Student: The target is a bacterial MOSC domain-containing protein: MSGTITNIFIKSAVGGAMQPVNLAQALANKGLEGDANIGKRRRQVLLIEHETITEWGLAPGTVRENVTVRNLALAGLPEGTRLQVGSAVLEVTGDCAPCEFMDQLAAGLRAKSAGRRGTLCRVVTGGTFAIGELVGLAASVAAAG

The starting binder is an antibody Fv: VH: QVQLQESGPGLVKPSETLSLTCTVSGFSVSSYNVHWVRQAPGKGLEWLGVILRSGTTHYNTPFTSRLTISVDTSKNQFSLKLSSVTAADTAVYYCARSVDWALDHWGQGTLVTVSS VL: EIVLTQSPDFQSVTPKEKVTITCRASQSILSRLHWYQQKPDQSPKLLIKHASTLHSGIPSRFSGSGSGTDFTLTINSLEAEDAATYYCQQFNNLPLTFGQGTKLEIK

This is the structural model for those sequences.
Amino acid sequence: MSGTITNIFIKSAVGGAMQPVNLAQALANKGLEGDANIGKRRRQVLLIEHETITEWGLAPGTVRENVTVRNLALAGLPEGTRLQVGSAVLEVTGDCAPCEFMDQLAAGLRAKSAGRRGTLCRVVTGGTFAIGELVGLAASVAAAG
Amino acid sequence: QVQLQESGPGLVKPSETLSLTCTVSGFSVSSYNVHWVRQAPGKGLEWLGVILRSGTTHYNTPFTSRLTISVDTSKNQFSLKLSSVTAADTAVYYCARSVDWALDHWGQGTLVTVSS
Amino acid sequence: EIVLTQSPDFQSVTPKEKVTITCRASQSILSRLHWYQQKPDQSPKLLIKHASTLHSGIPSRFSGSGSGTDFTLTINSLEAEDAATYYCQQFNNLPLTFGQGTKLEIK
Repeated sequence: MSGTITNIFIKSAVGGAMQPVNLAQALANKGLEGDANIGKRRRQVLLIEHETITEWGLAPGTVRENVTVRNLALAGLPEGTRLQVGSAVLEVTGDCAPCEFMDQLAAGLRAKSAGRRGTLCRVVTGGTFAIGELVGLAASVAAAG
Repeated sequence: QVQLQESGPGLVKPSETLSLTCTVSGFSVSSYNVHWVRQAPGKGLEWLGVILRSGTTHYNTPFTSRLTISVDTSKNQFSLKLSSVTAADTAVYYCARSVDWALDHWGQGTLVTVSS
Repeated sequence: EIVLTQSPDFQSVTPKEKVTITCRASQSILSRLHWYQQKPDQSPKLLIKHASTLHSGIPSRFSGSGSGTDFTLTINSLEAEDAATYYCQQFNNLPLTFGQGTKLEIK
């Protein structure tokens, strides 16, 4: 099963706004080039389903995700799951736990979003990806060279 | 072994549609992002667009209303259609593939002249 | 759209000389720049990836450096076969863009 990237966001400074981009570079064991989370161990890239964002009445980027995907279920993927994202390979490190930021977006959203607030990954293999590129389990989406 | 080859008419009349095909070998067209680039005589390189492995296209801004890039995986080919051409579209047209947005293999190029 | 401006447009060069070509981006592109060589009547050839990484099969006399907005391609002992036009290309954002080219000719 493969999904596609609908949006990409970079946080250019700690605490700063998410900046939309249409192309990103992933650096092995670091994260996305130019992103403020670079160098984190488990929280290098945050993915979320576009459908989930739409269900909550939010615009992409509002929950501060790096990559918004459609047509791929990410919630509940076990830690260690490998995802092919363009030419990069990411590994799931866990669920992003909702905090009171979510209630600031919409009343009751912190509780409603439990288990669905996004999927944290680290970069295993560096590469690039753009809006519209495939995302899927590494065995189901072959790397482009 | 990786090879790309452009084919199509060398002469196109103004206002008509320029149509080119790139036949590839040594790789599957469905496994790489593939691009069209052109070069007007005596001028520099101009990126036209890409079709991603997913089928999503991105076109350079001046061409968004005139350009269509498509793929035929069964023939291992991809194509370009540029509508409403003028003399300004006279160029050598290259197909290419990319890895990490680096165009690592190019076709030989084909000259298309737009003239009455 | 990101504009890349190369300098010089044209340079007459002597074999064995060190040659430097520059590429300036209209905004920061980090290290997201590739270099190409195009000999007369040939297709472009990839030389340098990610500003500084030599592509497979390219002679070591070629090198690249820079980040942000300012980038340099260096040929450290020009050979006659290096007479060509050189292009930089950014991949920081779509659309991809090329510099206008730098033509090197042998004196």

Where do they meet?

Tutor: Numbering each chain sequentially, the heavy loops cover target Thr128 to Leu134, Gly86, Ser87 and the tail ending at Gly145. The light loops reach target Asn22, Leu23 and Glu33. All structures and outcomes here are computed predictions and may not reflect real binding.

Student: Would heavy S54W be expected to bind any differently from the starting design?

Tutor: Yes, more weakly, by prediction. Heavy Ser54, in CDR-H2, hydrogen-bonds to the backbone of target Gly132 and rests against Leu134. Tryptophan keeps only the Leu134 contact, and heavy Asp100 loses its bonds to target Ser87 and Thr128. The start remains the parent, the design that further mutations build on.

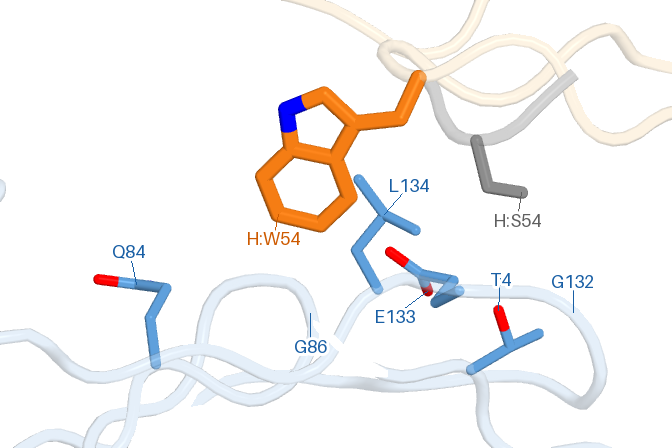
Heavy S54W near target Gly132 and Leu134, with the old side chain gray, the new one orange and target residues blue. Only one of the repeated predictions is pictured each time, with dashes for its possible hydrogen bonds; some don't hold up in repeat predictions, and the text doesn't count them.

Student: Tell me whether heavy R53N + light L94Y gains or loses predicted affinity.

Tutor: It loses a great deal in the model. Heavy Arg53 bonds to the backbone of target Gly86 and Ala142, whereas the shorter asparagine just touches Leu134. In CDR-L3, Tyr94 adds contact with target Ala130 but loses a backbone bond to Asn22. Either mutation could be responsible.

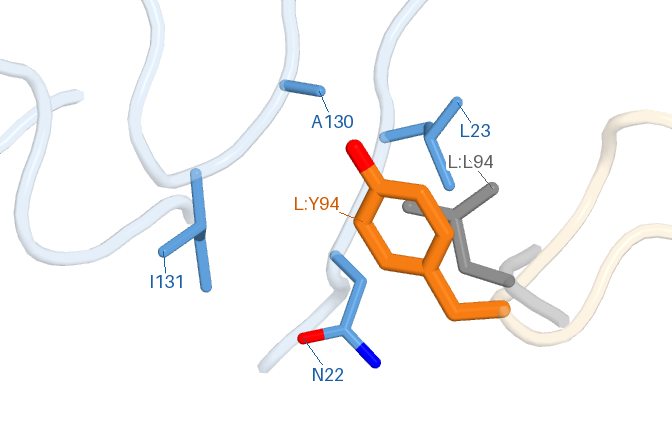
Light L94Y beside target Asn22, Leu23 and Ala130.

Student: Hypothetically, would heavy R53A + D100S make binding worse or better?

Tutor: Much worse, the prediction says. Alanine gives up all of heavy Arg53's contacts. In CDR-H3, serine only grazes target Ser87 and Thr128, to which Asp100 hydrogen-bonds. Both replacements are probably too short, though their costs cannot be separated.

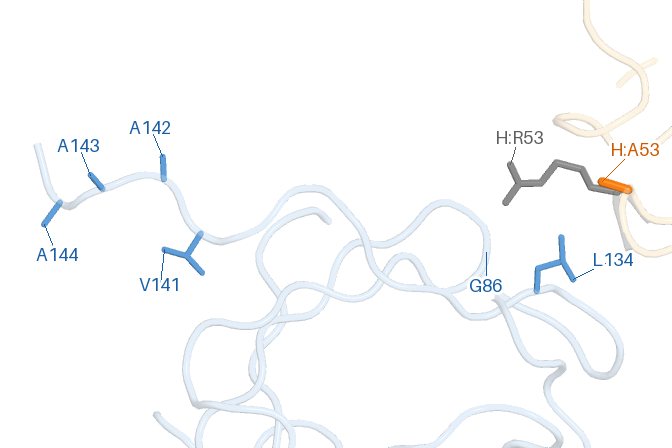
Heavy R53A with target Gly86, Ala142 and Ala144.

Student: Would heavy W101F be considered affinity-maturing in the model?

Tutor: Yes, predicted affinity rises, and this design becomes the parent. Phenylalanine keeps this CDR-H3 position against target Leu23, Thr128 and Ala130. Tryptophan's hydrogen bond to target Thr128 goes, but heavy Asp100 gains one to that residue's backbone. The smaller ring may let the loop settle better.

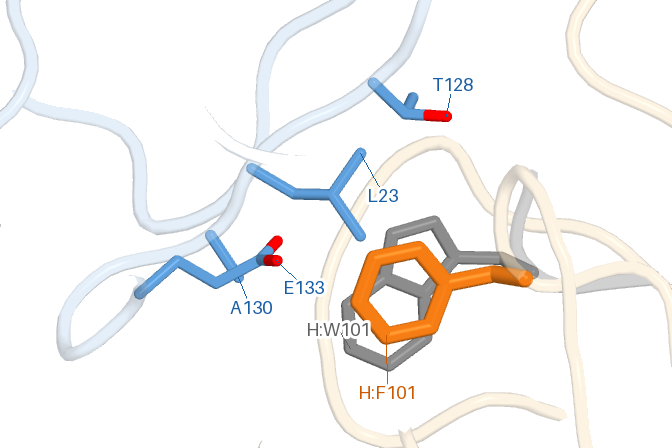
Heavy W101F among target Leu23, Thr128 and Ala130.

Student: Does heavy L52N enhance modelled binding?

Tutor: No, it sharply reduces predicted binding. Heavy Leu52 lies against target Gly132 and Glu133. Asparagine still touches Glu133 and bonds to the Gly132 backbone, while light Ser31 loses its bond to target Glu33. The new hydrogen bond may not repay the cost of taking an amide out of water.

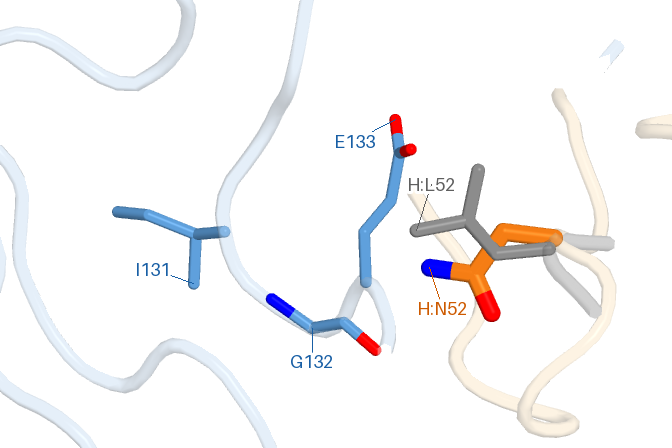
Heavy L52N beside target Gly132 and Glu133.

Student: How would heavy N33D + D100I change the computed interaction?

Tutor: It is expected to weaken it greatly. No reliable pose emerges, so the new contacts are unknown. Isoleucine cannot make heavy Asp100's side-chain hydrogen bonds, and since Asn33 in CDR-H1 brushes target Glu133, an aspartate there might be repelled.

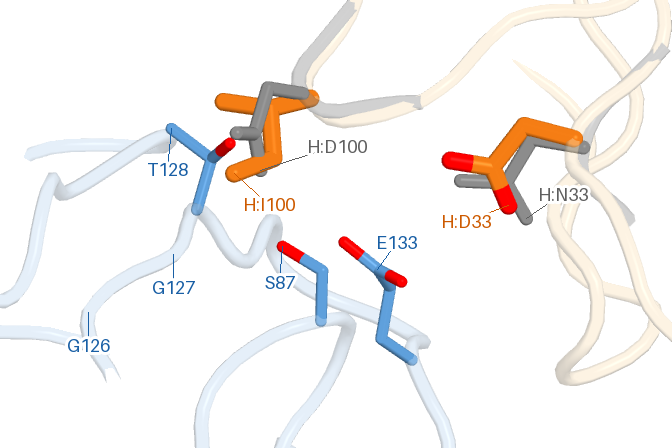
Heavy N33D + D100I laid onto the parent's pose, with target Ser87, Thr128 and Glu133.

Student: Would light L94R be expected to bind any differently from the parent?

Tutor: Yes, far more weakly, by prediction. Light Leu94 nestles against target Asn22 and Leu23. A charged side chain plausibly suits that partly greasy spot poorly, but this design's pose is too uncertain for contacts to confirm it.

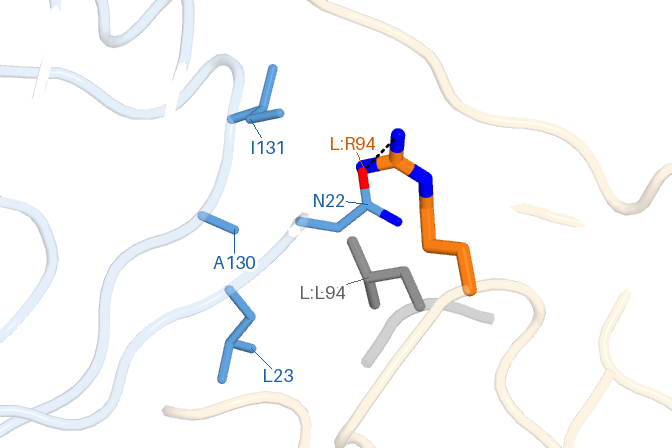
Light L94R near target Asn22 and Leu23.

Student: Tell me whether heavy S54Y gains or loses predicted affinity.

Tutor: Predicted affinity falls steeply. Like tryptophan, tyrosine touches target Leu134 but forfeits the Gly132 backbone bond. Elsewhere, bonds are both gained and lost. The two aromatic results suggest that this position needs a small hydrogen-bonding side chain.

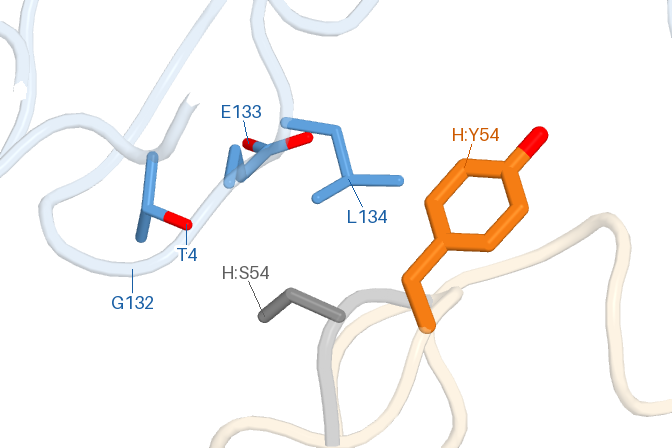
Heavy S54Y with target Gly132 and Leu134.

Student: Hypothetically, would heavy F101Y make binding worse or better?

Tutor: Neither, in the model, so the parent keeps Phe101. Tyrosine retains contact with target Leu23 and Thr128 and bonds to Glu133, but leaves Ala130. Heavy Thr56 also loses its bond to the target Gly132 backbone, so gains and losses may cancel.

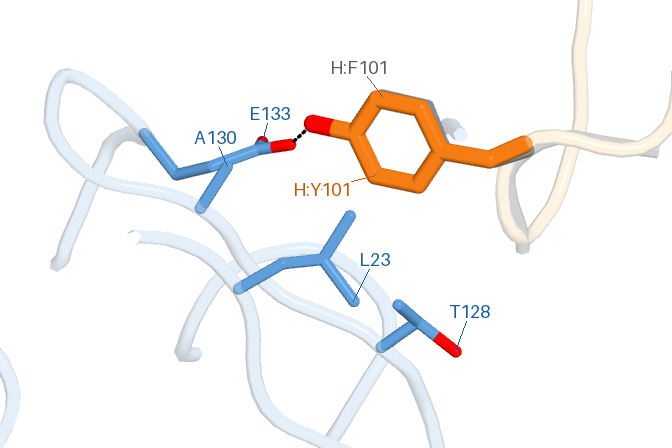
Heavy F101Y among target Leu23, Thr128 and Glu133.

Student: Would light S31K + R32S be considered affinity-maturing in the model?

Tutor: No, it erodes predicted affinity. In CDR-L1, Ser31 hydrogen-bonds to target Glu33, while Arg32 forms a salt bridge with it and bonds to its backbone. Lys31 bonds to it only through its own backbone, and Ser32 hardly reaches the target. Moving the positive charge one place along apparently cannot replace the salt bridge.

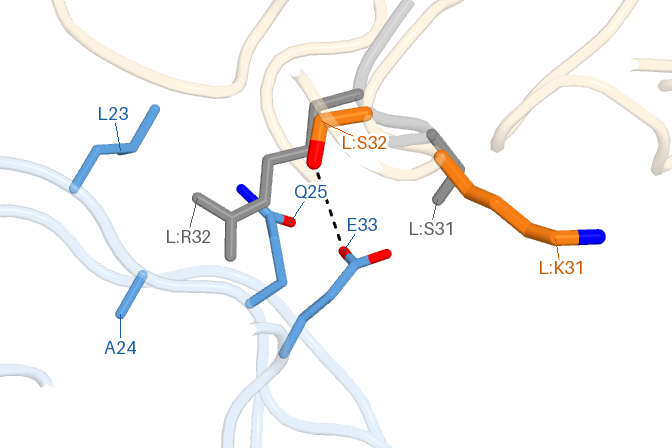
Light S31K + R32S near target Gln25 and Glu33.

Student: Does light F91Y + L94F enhance modelled binding?

Tutor: Yes, predicted binding improves, and both mutations join the parent. Light Tyr91 keeps phenylalanine's contact with target Thr128 and adds packing and a hydrogen bond with Gln25. Light Phe94 stays on target Leu23 and trades Asn22 for Ala130. Light Arg32 also gains contacts with target Ala24 and the Leu23 backbone. Neither mutation can be credited alone.

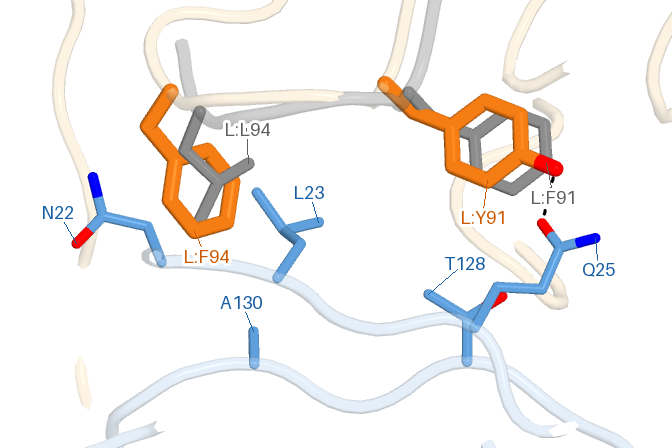
Light F91Y + L94F with target Leu23, Gln25, Thr128 and Ala130.

Student: How would heavy F101M change the computed interaction?

Tutor: It likely wouldn't change predicted binding, and Phe101 stays. Methionine touches target Leu23 but lets go of Thr128 and Ala130. Every residue tried here contacts Leu23, which may be the packing that matters most.

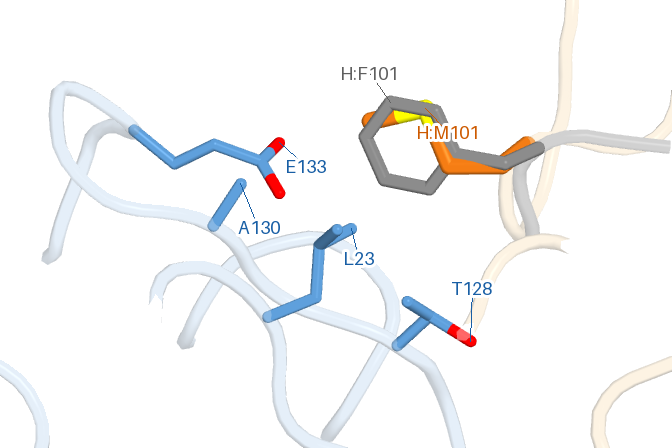
Heavy F101M near target Leu23, Thr128 and Ala130.

Student: Would heavy N33E + light R32K be expected to bind any differently from the parent?

Tutor: Yes, more weakly, by prediction. Heavy Glu33 puts a negative charge close to target Glu133. Light Lys32 merely touches target Glu33, without arginine's salt bridge or bonds to the target backbone. Both could hurt, despite a new salt bridge from heavy Arg53 to target Glu133.

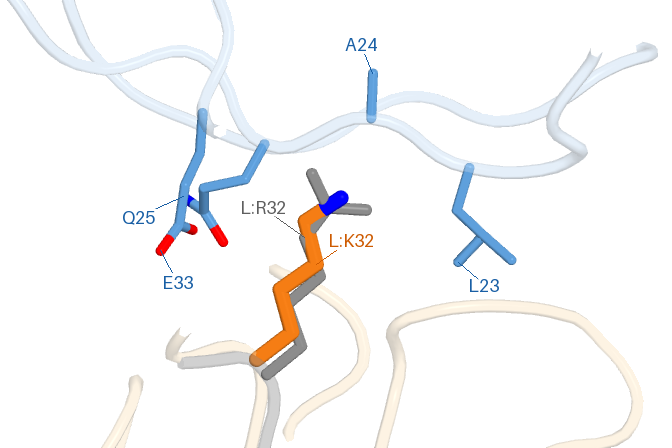
Light R32K beside target Leu23, Ala24 and Glu33.

Student: Tell me whether heavy N33R + V34L gains or loses predicted affinity.

Tutor: It gains in the model and becomes the parent. Where heavy Asn33 scarcely meets the target, arginine forms a salt bridge with target Glu133 and hydrogen-bonds to Thr128 and the backbones of Thr128 and Gly145. Heavy Leu52 and Phe101 lose some packing. Heavy position 34 has no stable target contact before or after, so arginine is the likelier cause, although no design isolates it.

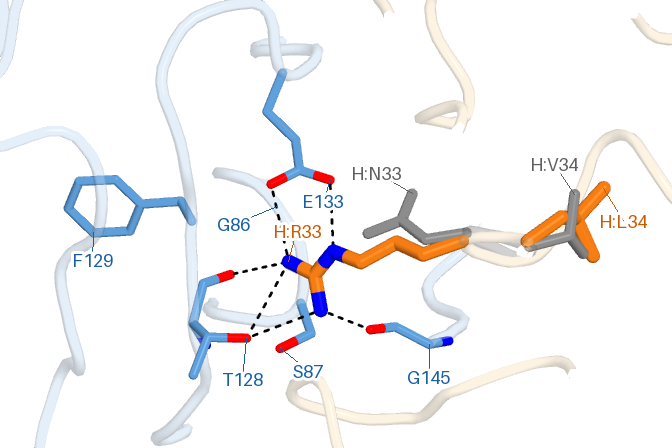
Heavy N33R + V34L with target Thr128, Glu133 and Gly145.

Student: Which design is best overall?

Tutor: That one, carrying heavy N33R + V34L + W101F and light F91Y + L94F. It is predicted to bind far better than the start, with a confidently modelled interface: VH: QVQLQESGPGLVKPSETLSLTCTVSGFSVSSYRLHWVRQAPGKGLEWLGVILRSGTTHYNTPFTSRLTISVDTSKNQFSLKLSSVTAADTAVYYCARSVDFALDHWGQGTLVTVSS VL: EIVLTQSPDFQSVTPKEKVTITCRASQSILSRLHWYQQKPDQSPKLLIKHASTLHSGIPSRFSGSGSGTDFTLTINSLEAEDAATYYCQQYNNFPLTFGQGTKLEIK

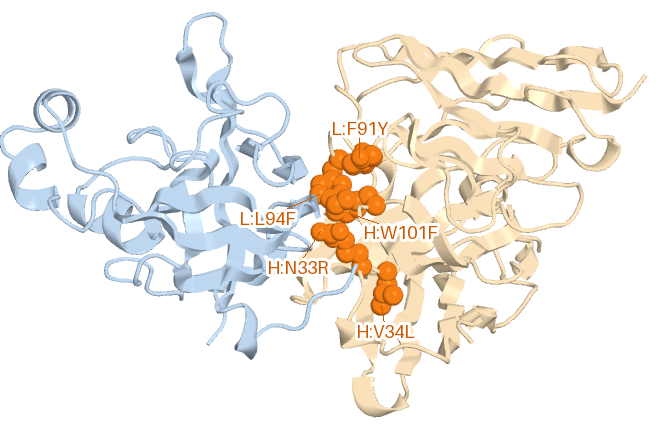
The final complex, with the target pale blue, the binder pale orange and side chains that differ from the start as orange spheres.

Student: What does this target want from a binder?

Tutor: The predictions favor arginines facing its glutamates: heavy Arg33 at target Glu133, and light Arg32 at target Glu33. They favor hydrogen bonds to its exposed backbone from heavy Arg53, a small Ser54 and Asp100, which also holds target Ser87 and Thr128. Around target Leu23 they favor nonpolar packing, with phenylalanine at light 94 and phenylalanine over tryptophan at heavy 101, where tyrosine and methionine do about as well as phenylalanine. Light Tyr91 supplies a partner for target Gln25.

They disfavor large aromatics at heavy 54, asparagine for heavy Leu52 and arginine at light 94. From paired mutations only, they also argue against acids at heavy 33 and against replacing heavy Arg53, heavy Asp100 or light Arg32.